Edits to a nanobody against a PhoP family transcriptional regulator

The nanobody covers a largely hydrophobic surface of a bacterial PhoP family transcriptional regulator, formed by parts of two helices, a short stretch of strand and neighboring loops, with several charged side chains along its edge. All structures and effects reported here come from computer predictions of the complex, and none is measured.

Target sequence: MSLSPTEFTLLRYFVINAGTVLSKPKILDHVWRYDFGGDVNVVESYVSYLRRKIDTGEKRLLHTLRGVGYVLREPR

Starting nanobody sequence: EVQLVESGGGLVQPGGSLRLSCAASGSTSSPIYMAWYRQAPGKGRELVAGILSTALTFYADSVKGRFTISRDNAKNTLYLQMNSLRPEDTAVYYCAFGVFDAYSSHNGRYWGQGTLVTVSS

This is the structural model for those sequences.
């Protein structure tokens, strides 16, 4: 599996914080450095890219909590 | 409750190979990921390679193409095959299991004691 540097950094952040819901602003600050100047829409784009690479089967690990953020965890 | 024991570290010449093992024992829930980290002297612990419960593997750029993570579910053992070793790979290597599901009372990250890998001529 080939991840871009940004996708790897994003996955690393989710792995380090597995089980914890991470808000879009929190993800933006940790993955895109504080001087990035972009908005949370870049987070949504990269979460989508990452999902296409890691959640390709029936089992989903990266979950969206609408209005709250994202979490990496084992489904039921 | 999960106990992780690494083995396979040692002294090896540049260009050489080592295979690290991480045996898991004790009461367990299914991990969402298993990973290898390393910590060189005077540096922070960094993620080297991981494998998700879906079997997807991922690697830090510094080891891609040289290291291979794998697991043997029958033996509850995680492996790291390290080829084309370089002096900068010198570090203590730790395995980690992450258990995070909605119904486990044992959610958490578990670490082994570490195994030293020294790459030196």
């Amino acid at each position: 599996m080939s991840l871009s540097p940004t996708e790897f950094t994003l996955l690393r952040y989710f792995v380090i914080n597995a089980g914890t819901v991470l808000s879009k602003p929190k993800i933006l600050d940790h993955v895109w450095r504080y001087d990035f100047g972009g908005d949370v829409n870049v987070v949504e784009s990269y979460v989508s890219y990452l999902r296409r690479k890691i959640d390709t089967g029936e089992k989903r690990l990266l979950h969206t909590l609408r209005g709250v953020g994202y979490v990496l965890r084992e489904p039921r | 409750e999960v106990q992780l024991v690494e083995s396979g570290g040692g002294l090896v010449q540049p260009g050489g190979s080592l295979r690290l093992s991480c045996a898991a024992s004790g009461s367990t829930s299914s991990p969402i990921y298993m990973a290898w980290y390393r910590q060189a002297p005077g540096k922070g612990r960094e993620l080297v390679a991981g494998i998700l419960s879906t079997a997807l593997t991922f690697y830090a750029d510094s080891v891609k193409g040289r290291f291979t993570i794998s697991r043997d579910n029958a033996k509850n053992t995680l492996y790291l095959q390290m080829n084309s070793l370089r002096p900068e790979d010198t570090a203590v290597y730790y395995c980690a299991f992450g258990v995070f599901d909605a119904y486990s009372s044992h959610n958490g990250r578990y670490w082994g004691q570490g195994t030293l890998v020294t790459v030196s001529s």

Residues are numbered sequentially along each chain, without an antibody numbering scheme. Each mutant is built on the incumbent, the best design so far, and compared with it. All edits are in the binder.

The first mutant carries D101N in CDR3, where the binder's Asp101 rests against the target's Glu74. Predicted affinity is essentially unchanged, and the starting design remains the incumbent. Asn101 keeps the same contact. Removing one of two neighboring negative charges might have helped, but any repulsion here appears unimportant.

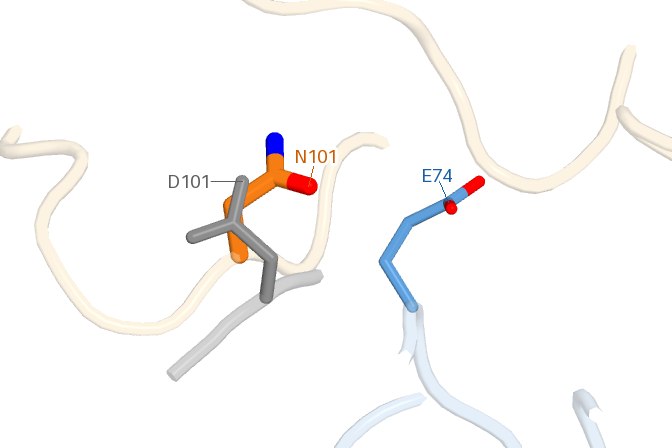
D101N beside target Glu74, with the old side chain in gray, the new one in orange and target residues in blue. Dashes in these pictures mark polar contacts in a single prediction; the description keeps to bonds found in a majority of the models.

R109L replaces a CDR3 arginine that hydrogen bonds to the backbone of target Val15 and Ile16 and also lies against Ile16. Predicted affinity is much lower, and the edit is dropped. The model cannot place this mutant on the target with confidence, so its contacts are unknown. Leucine has no side-chain hydrogen bond donor to offer the target backbone, which may contribute to the loss.

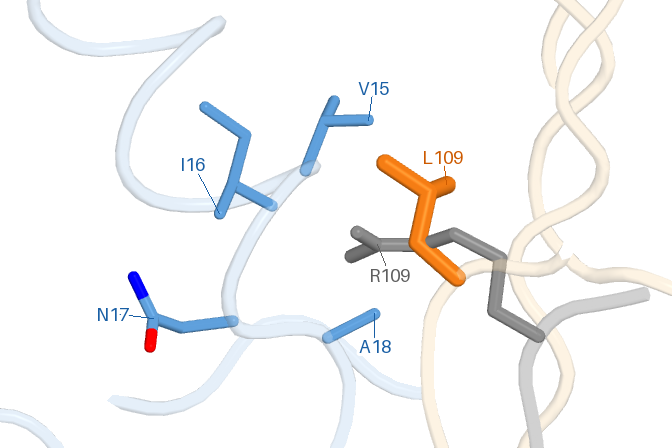
R109L with target Val15, Ile16, Asn17 and Ala18.

In CDR2, L52V shortens a leucine that sits against the target's Ile54 and Leu61. The mutant has far lower predicted affinity and is discarded. Again no reliable binding arrangement emerges. Valine is still hydrophobic, but it branches close to the backbone and probably lacks the reach to fill this space.

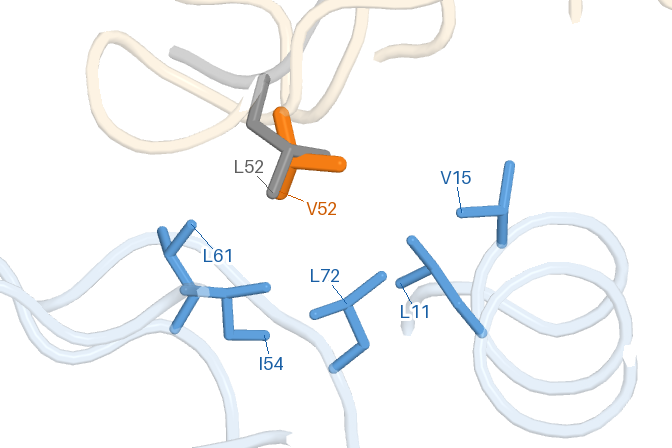
L52V among target Leu11, Val15, Ile54, Leu61 and Leu72.

L56F, also in CDR2, changes a leucine in contact with target Met1 and Ile54. Predicted affinity is much higher, and this mutant becomes the incumbent. Phe56 keeps Ile54 and, in this model, trades Met1 for target Leu3 and Lys53. The broad ring likely covers more nonpolar surface between the target's N-terminus and the helix bearing Ile54, possibly including the hydrocarbon stem of the lysine.

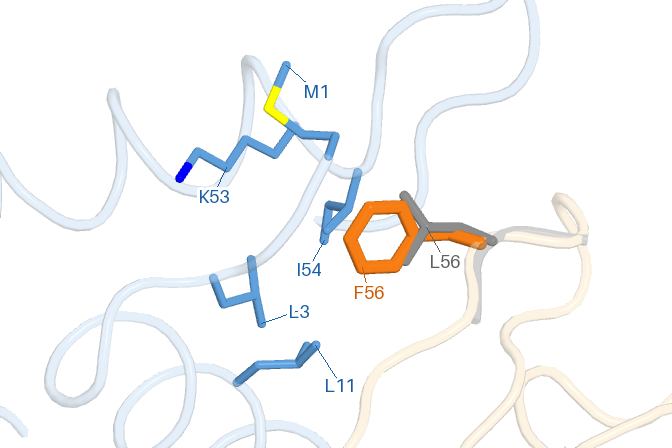
L56F with target Met1, Leu3, Leu11, Lys53 and Ile54.

Y33A removes the ring of a CDR1 tyrosine that touches the target's Val15. There is no appreciable change in predicted affinity, so Tyr33 stays. Alanine still reaches Val15, suggesting that the part of the residue nearest the backbone supplies much of the useful contact.

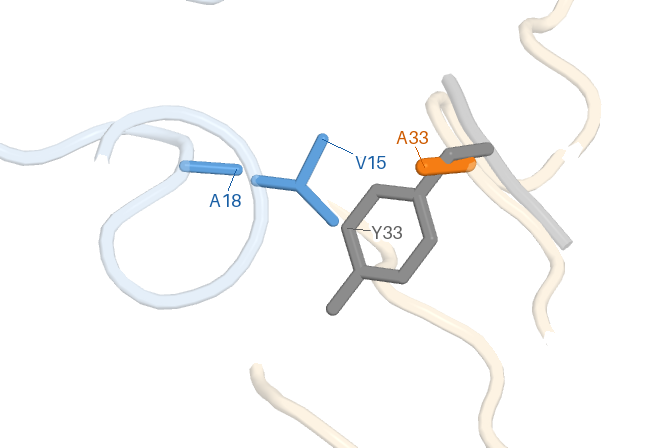
Y33A near target Val15 and Ala18.

At the same position, Y33F removes only the hydroxyl from the tyrosine facing target Val15. Predicted affinity again holds level, and the incumbent stands. Phe33 touches target Ala18 as well as Val15, without evident benefit. Neither the hydroxyl nor the ring seems essential in this setting.

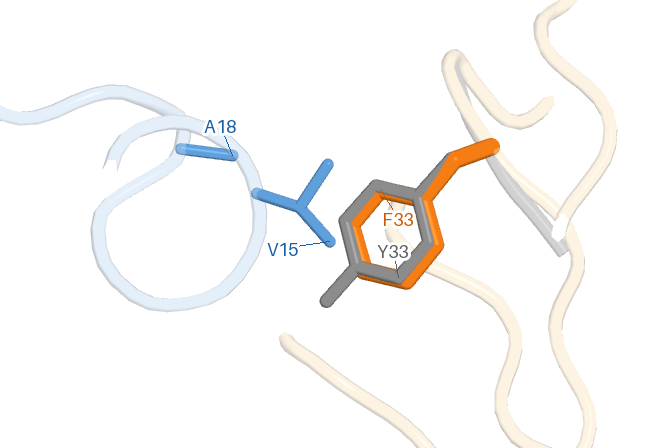
Y33F near target Val15 and Ala18.

A102D places an acid in CDR3, where the binder's Ala102 only grazes target Arg76. The mutant roughly matches the incumbent in predicted affinity and is not kept. Asp102 forms a salt bridge with target Arg73 and lies against Arg76. The charges are complementary, but such pairing at the edge of an interface may do little more than repay the cost of displacing water.

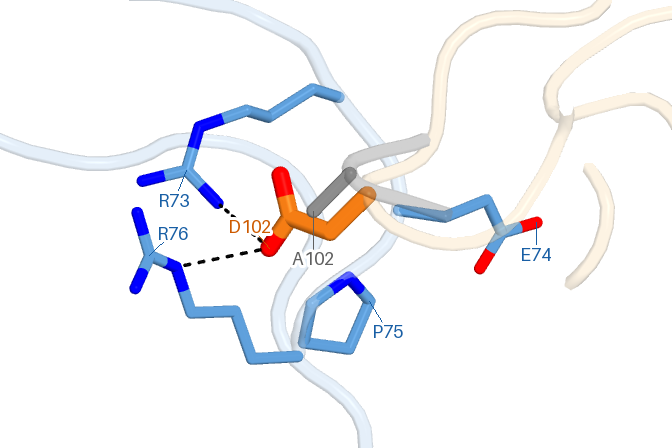
A102D beside target Arg73, Glu74, Pro75 and Arg76.

I32K introduces a positive charge in CDR1, at an isoleucine nestled against the target's Leu61, Leu72, Arg73 and Glu74. Predicted affinity is far lower, and Ile32 is retained. Lys32 touches only Glu74. Elsewhere, binder Phe100 loses target Gly19 and binder Tyr103 loses Arg76, while Phe56 picks up Met1. The likely cause is that a charged side chain suits the two target leucines poorly, and a nearby glutamate cannot make up for the lost packing.

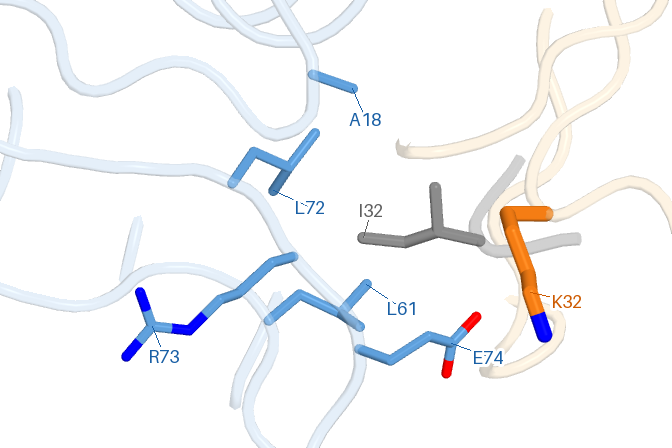
I32K with target Ala18, Leu61, Leu72, Arg73 and Glu74.

The next mutant pairs F56L with Y103E. The binder's Phe56 contacts target Leu3, Lys53 and Ile54, and its Tyr103, in CDR3, leans on Arg76. Together the edits give much lower predicted affinity, and neither is adopted. Leu56 returns to Met1 and Ile54, while Glu103 touches Arg76 without forming a salt bridge. Reversing the earlier gain at position 56 plausibly explains much of the drop, although the share due to Glu103 cannot be separated.

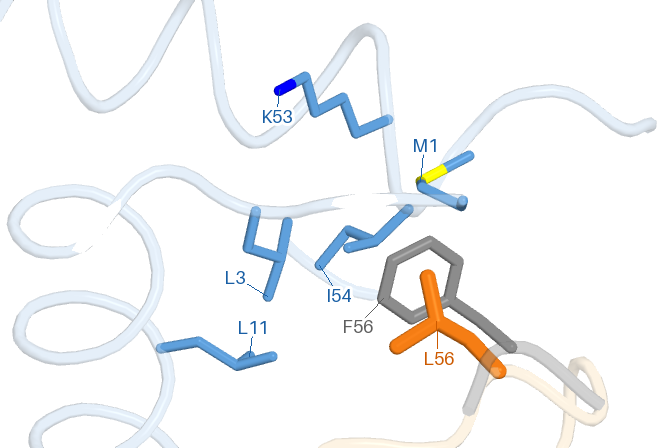
F56L, one edit of the pair, with target Met1, Leu3, Leu11, Lys53 and Ile54.

Y33L and R109G are then combined. In the incumbent, Tyr33 touches target Val15, and Arg109 rests on Ile16 without its original hydrogen bonds. Predicted affinity is far lower for this pair, which is set aside. Leu33 keeps Val15, but Gly109 has no lasting contact. Binder Phe100 shifts from target Ala18 to Val15, and Phe56 gains Met1. In the framework, Leu47 loses target Arg12 and Lys64 loses a hydrogen bond to the backbone of target Leu3. The earlier tolerance at position 33 makes the missing side chain at 109 the likelier cause, though neither edit is tested alone.

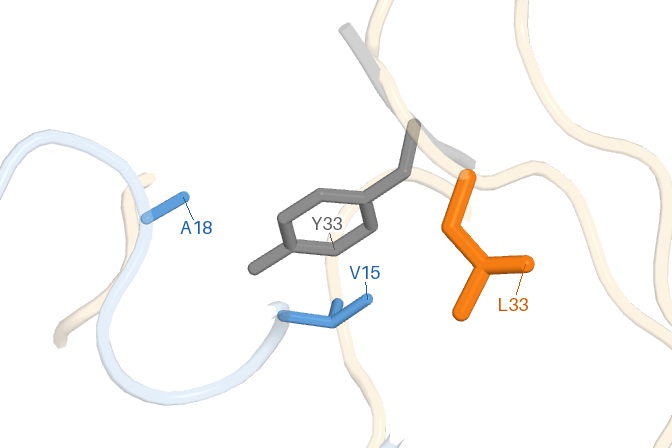
Y33L, one edit of the pair, near target Val15 and Ala18.

Another mutant joins A55G, at a CDR2 alanine with no persistent target contact, to R109H, at the arginine resting on target Ile16. Predicted affinity is higher, and both edits pass into the new incumbent. Gly55 still makes no regular contact. His109 hydrogen bonds to the backbone of Ile16 and packs against Ile16 and Ala18. A compact polar ring may serve this site better than a flexible arginine, but glycine could also help by easing the turn of CDR2, so the gain belongs to the pair.

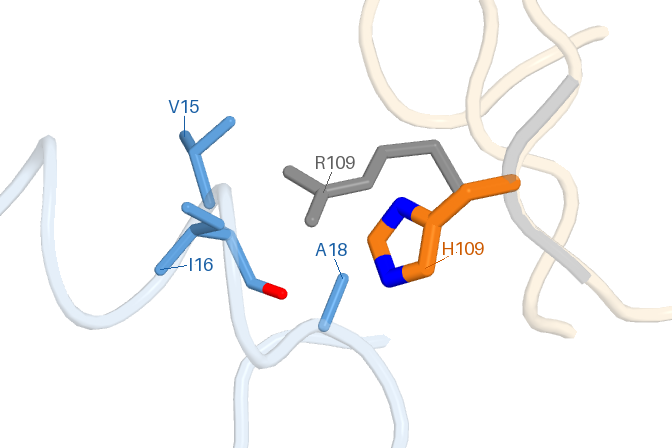
R109H, one edit of the pair, with target Val15, Ile16 and Ala18.

D101N returns alongside Y103L. In the current incumbent, neither Asp101 nor Tyr103 stays in contact with the target. The pair leaves predicted affinity about where it was and is not carried forward. Asn101 and Leu103 make no consistent contact either, which fits a peripheral role for this stretch of CDR3.

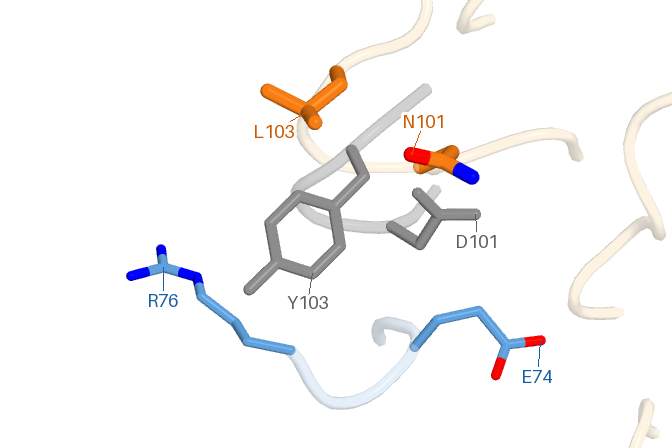
D101N and Y103L near target Glu74 and Arg76.

F56H and F100L alter two aromatic residues together. Binder Phe56 here touches target Met1, Leu3, Lys53 and Ile54, and Phe100, in CDR3, covers Ala18 and Gly19. Predicted affinity is lower, so both phenylalanines remain. His56 keeps Ile54 and hydrogen bonds to target Thr56 and the backbone of Lys53 and Ile54, but gives up Met1 and Leu3. Leu100 preserves its contacts, and binder His109 moves its hydrogen bond from the backbone of Ile16 to that of Ala18. The new polar contacts may not repay the lost nonpolar packing, although the smaller residue at 100 could also be responsible.

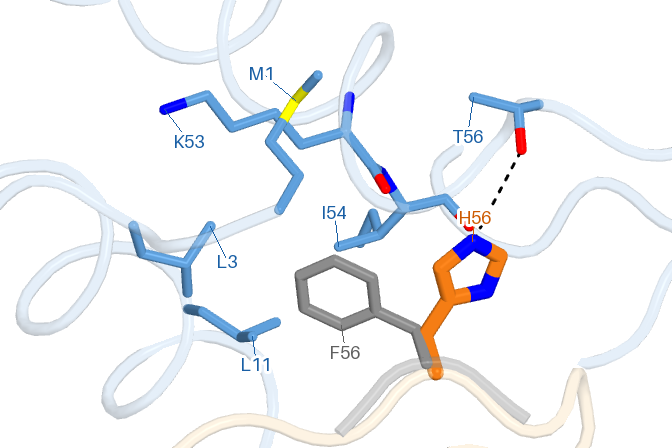
F56H, one edit of the pair, with target Met1, Leu3, Leu11, Lys53, Ile54 and Thr56.

F56L is next made alone, replacing the ring that spans target Met1, Leu3, Lys53 and Ile54. The result is lower predicted affinity, and the incumbent keeps Phe56. Leucine reaches only Met1 and Ile54, and binder Lys64 loses its hydrogen bond to the Leu3 backbone. This isolated reversal supports the inference that the site favors a large nonpolar ring.

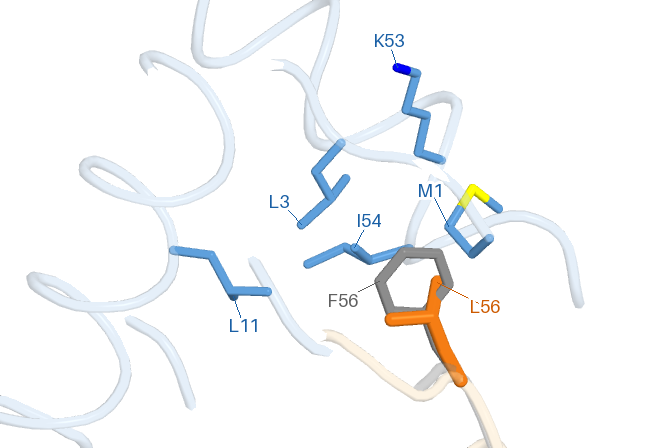
F56L with target Met1, Leu3, Leu11, Lys53 and Ile54.

I32L exchanges the CDR1 isoleucine for its isomer, at the site bounded by target Leu61, Leu72, Arg73 and Glu74. Predicted affinity is higher, making this mutant the incumbent. Leu32 touches the same residues, so the contacts alone do not explain the gain. Moving the branch point farther from the backbone may allow a closer fit while keeping the side chain nonpolar.

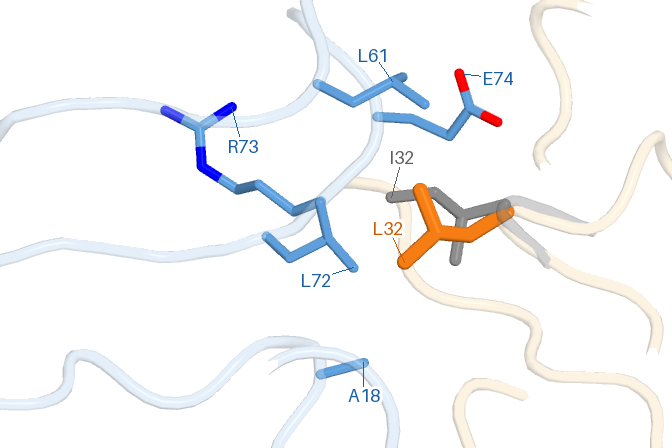
I32L with target Ala18, Leu61, Leu72, Arg73 and Glu74.

F100Y adds a hydroxyl to the CDR3 ring that lies over target Ala18 and Gly19, at a residue whose backbone hydrogen bonds to that of Glu74. The mutant's predicted affinity is lower, and Phe100 stays. Tyr100 preserves all these contacts, leaving the cause unclear. One possibility is that the hydroxyl loses access to water without finding a partner on the target.

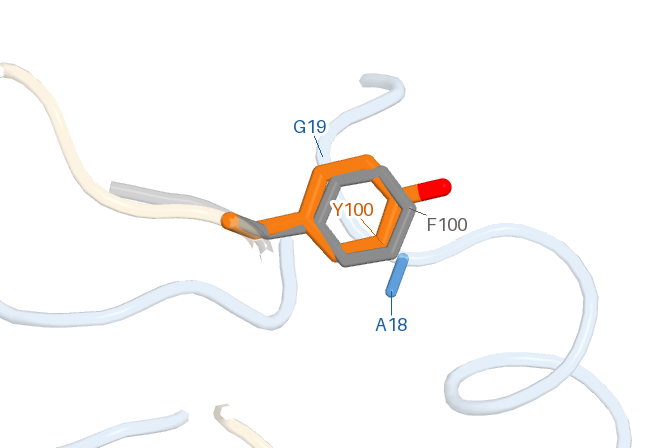
F100Y beside target Ala18 and Gly19.

L52M puts a longer, more flexible side chain in place of the CDR2 leucine against target Ile54 and Leu61. Predicted affinity barely moves, and the incumbent is unchanged. Met52 keeps both contacts and extends to target Leu72. Binder Thr54 gains a hydrogen bond to the backbone of target Ile54 and a contact with target Thr56, and binder Tyr103 regains Arg76. Taken with the valine result, this suggests that position 52 needs about the reach of leucine and gains little from more.

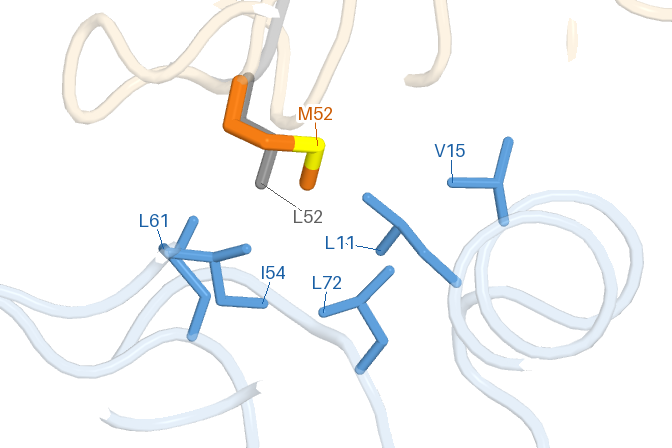
L52M among target Leu11, Val15, Ile54, Leu61 and Leu72.

S53A removes the hydroxyl of a CDR2 serine that hydrogen bonds to the target's Lys59 and Glu74. Predicted affinity is lower, and the serine is kept. Ala53 lies against target Leu61 but forms neither bond, and binder Thr54 loses its contact with Lys59. A hydroxyl can both accept a hydrogen bond from lysine and donate one to glutamate, which probably makes it more useful here than a small nonpolar contact.

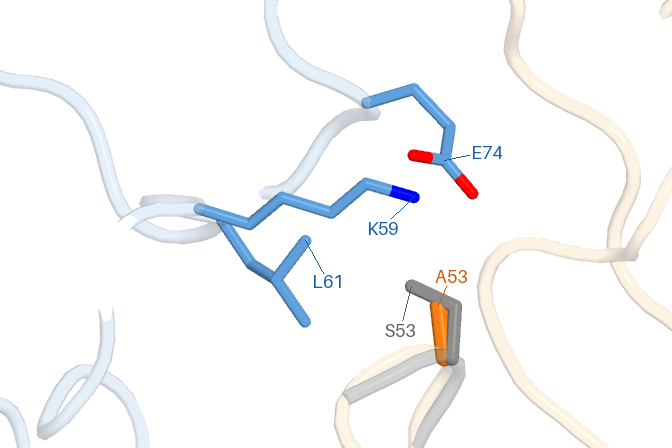
S53A with target Lys59, Leu61 and Glu74.

P31A and Y33A change the CDR1 residues on either side of Leu32. Binder Pro31 only brushes target Glu74, and Tyr33 touches Val15. With both edits predicted affinity is lower, and the incumbent is retained. The alanines keep much the same contacts, which therefore offer no explanation. Since Y33A alone was neutral in an earlier design, the loss of proline's rigidity may loosen the loop, but an effect that needs both edits is also possible.

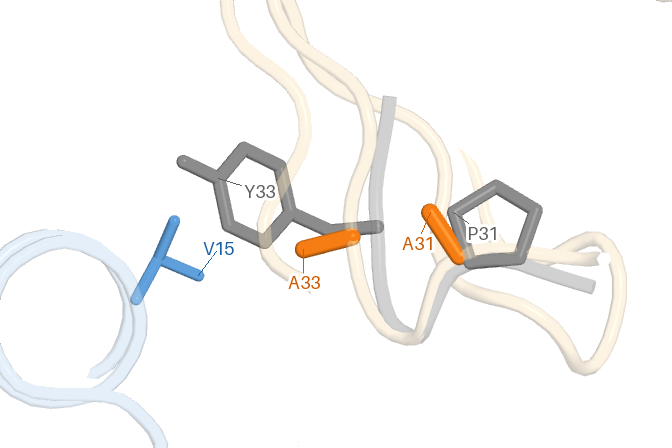
Y33A and P31A, with target Val15.

The best design overall carries I32L, A55G, L56F and R109H. Its predicted affinity is much higher than that of the starting nanobody, and its interface is modelled with confidence.

Final nanobody sequence: EVQLVESGGGLVQPGGSLRLSCAASGSTSSPLYMAWYRQAPGKGRELVAGILSTGFTFYADSVKGRFTISRDNAKNTLYLQMNSLRPEDTAVYYCAFGVFDAYSSHNGHYWGQGTLVTVSS

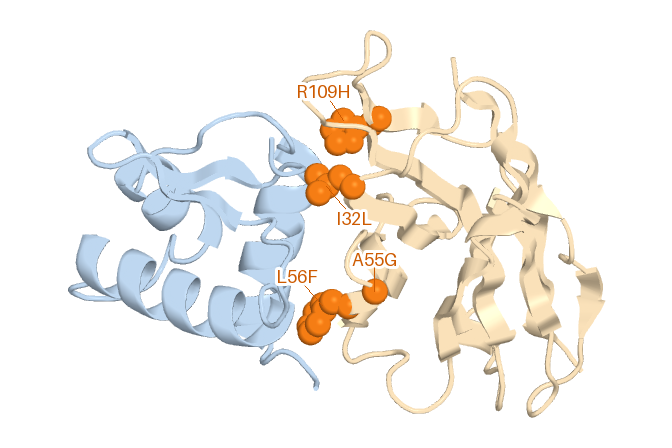
The final complex, with the target in pale blue, the binder in pale orange and side chains that differ from the start as orange spheres.

For this target, the predictions favor well-fitted nonpolar side chains at the core of the interface. Binder position 56 does best with phenylalanine against target Leu3, Lys53 and Ile54, and position 32 with leucine against Leu61 and Leu72. Position 52 accepts leucine or methionine beside Ile54 and Leu61, and position 100 prefers phenylalanine to tyrosine over Ala18 and Gly19. Binder Leu47 and Phe58 extend the contact to target Phe8 and its neighbors, but are never varied.

The favored polar residues are a serine at 53, bridging target Lys59 and Glu74, and a histidine at 109 that bonds to the Ile16 backbone, though the histidine is tested only together with Gly55. Position 33 tolerates alanine or phenylalanine as single edits, and changes at 101 to 103 bring no predicted gain, even with a new salt bridge. The predictions argue against lysine at 32, a short branched residue at 52, leucine at 56 or 109 and loss of the hydroxyl at 53. Less certainly, they also discourage glycine at 109 and replacement of Pro31.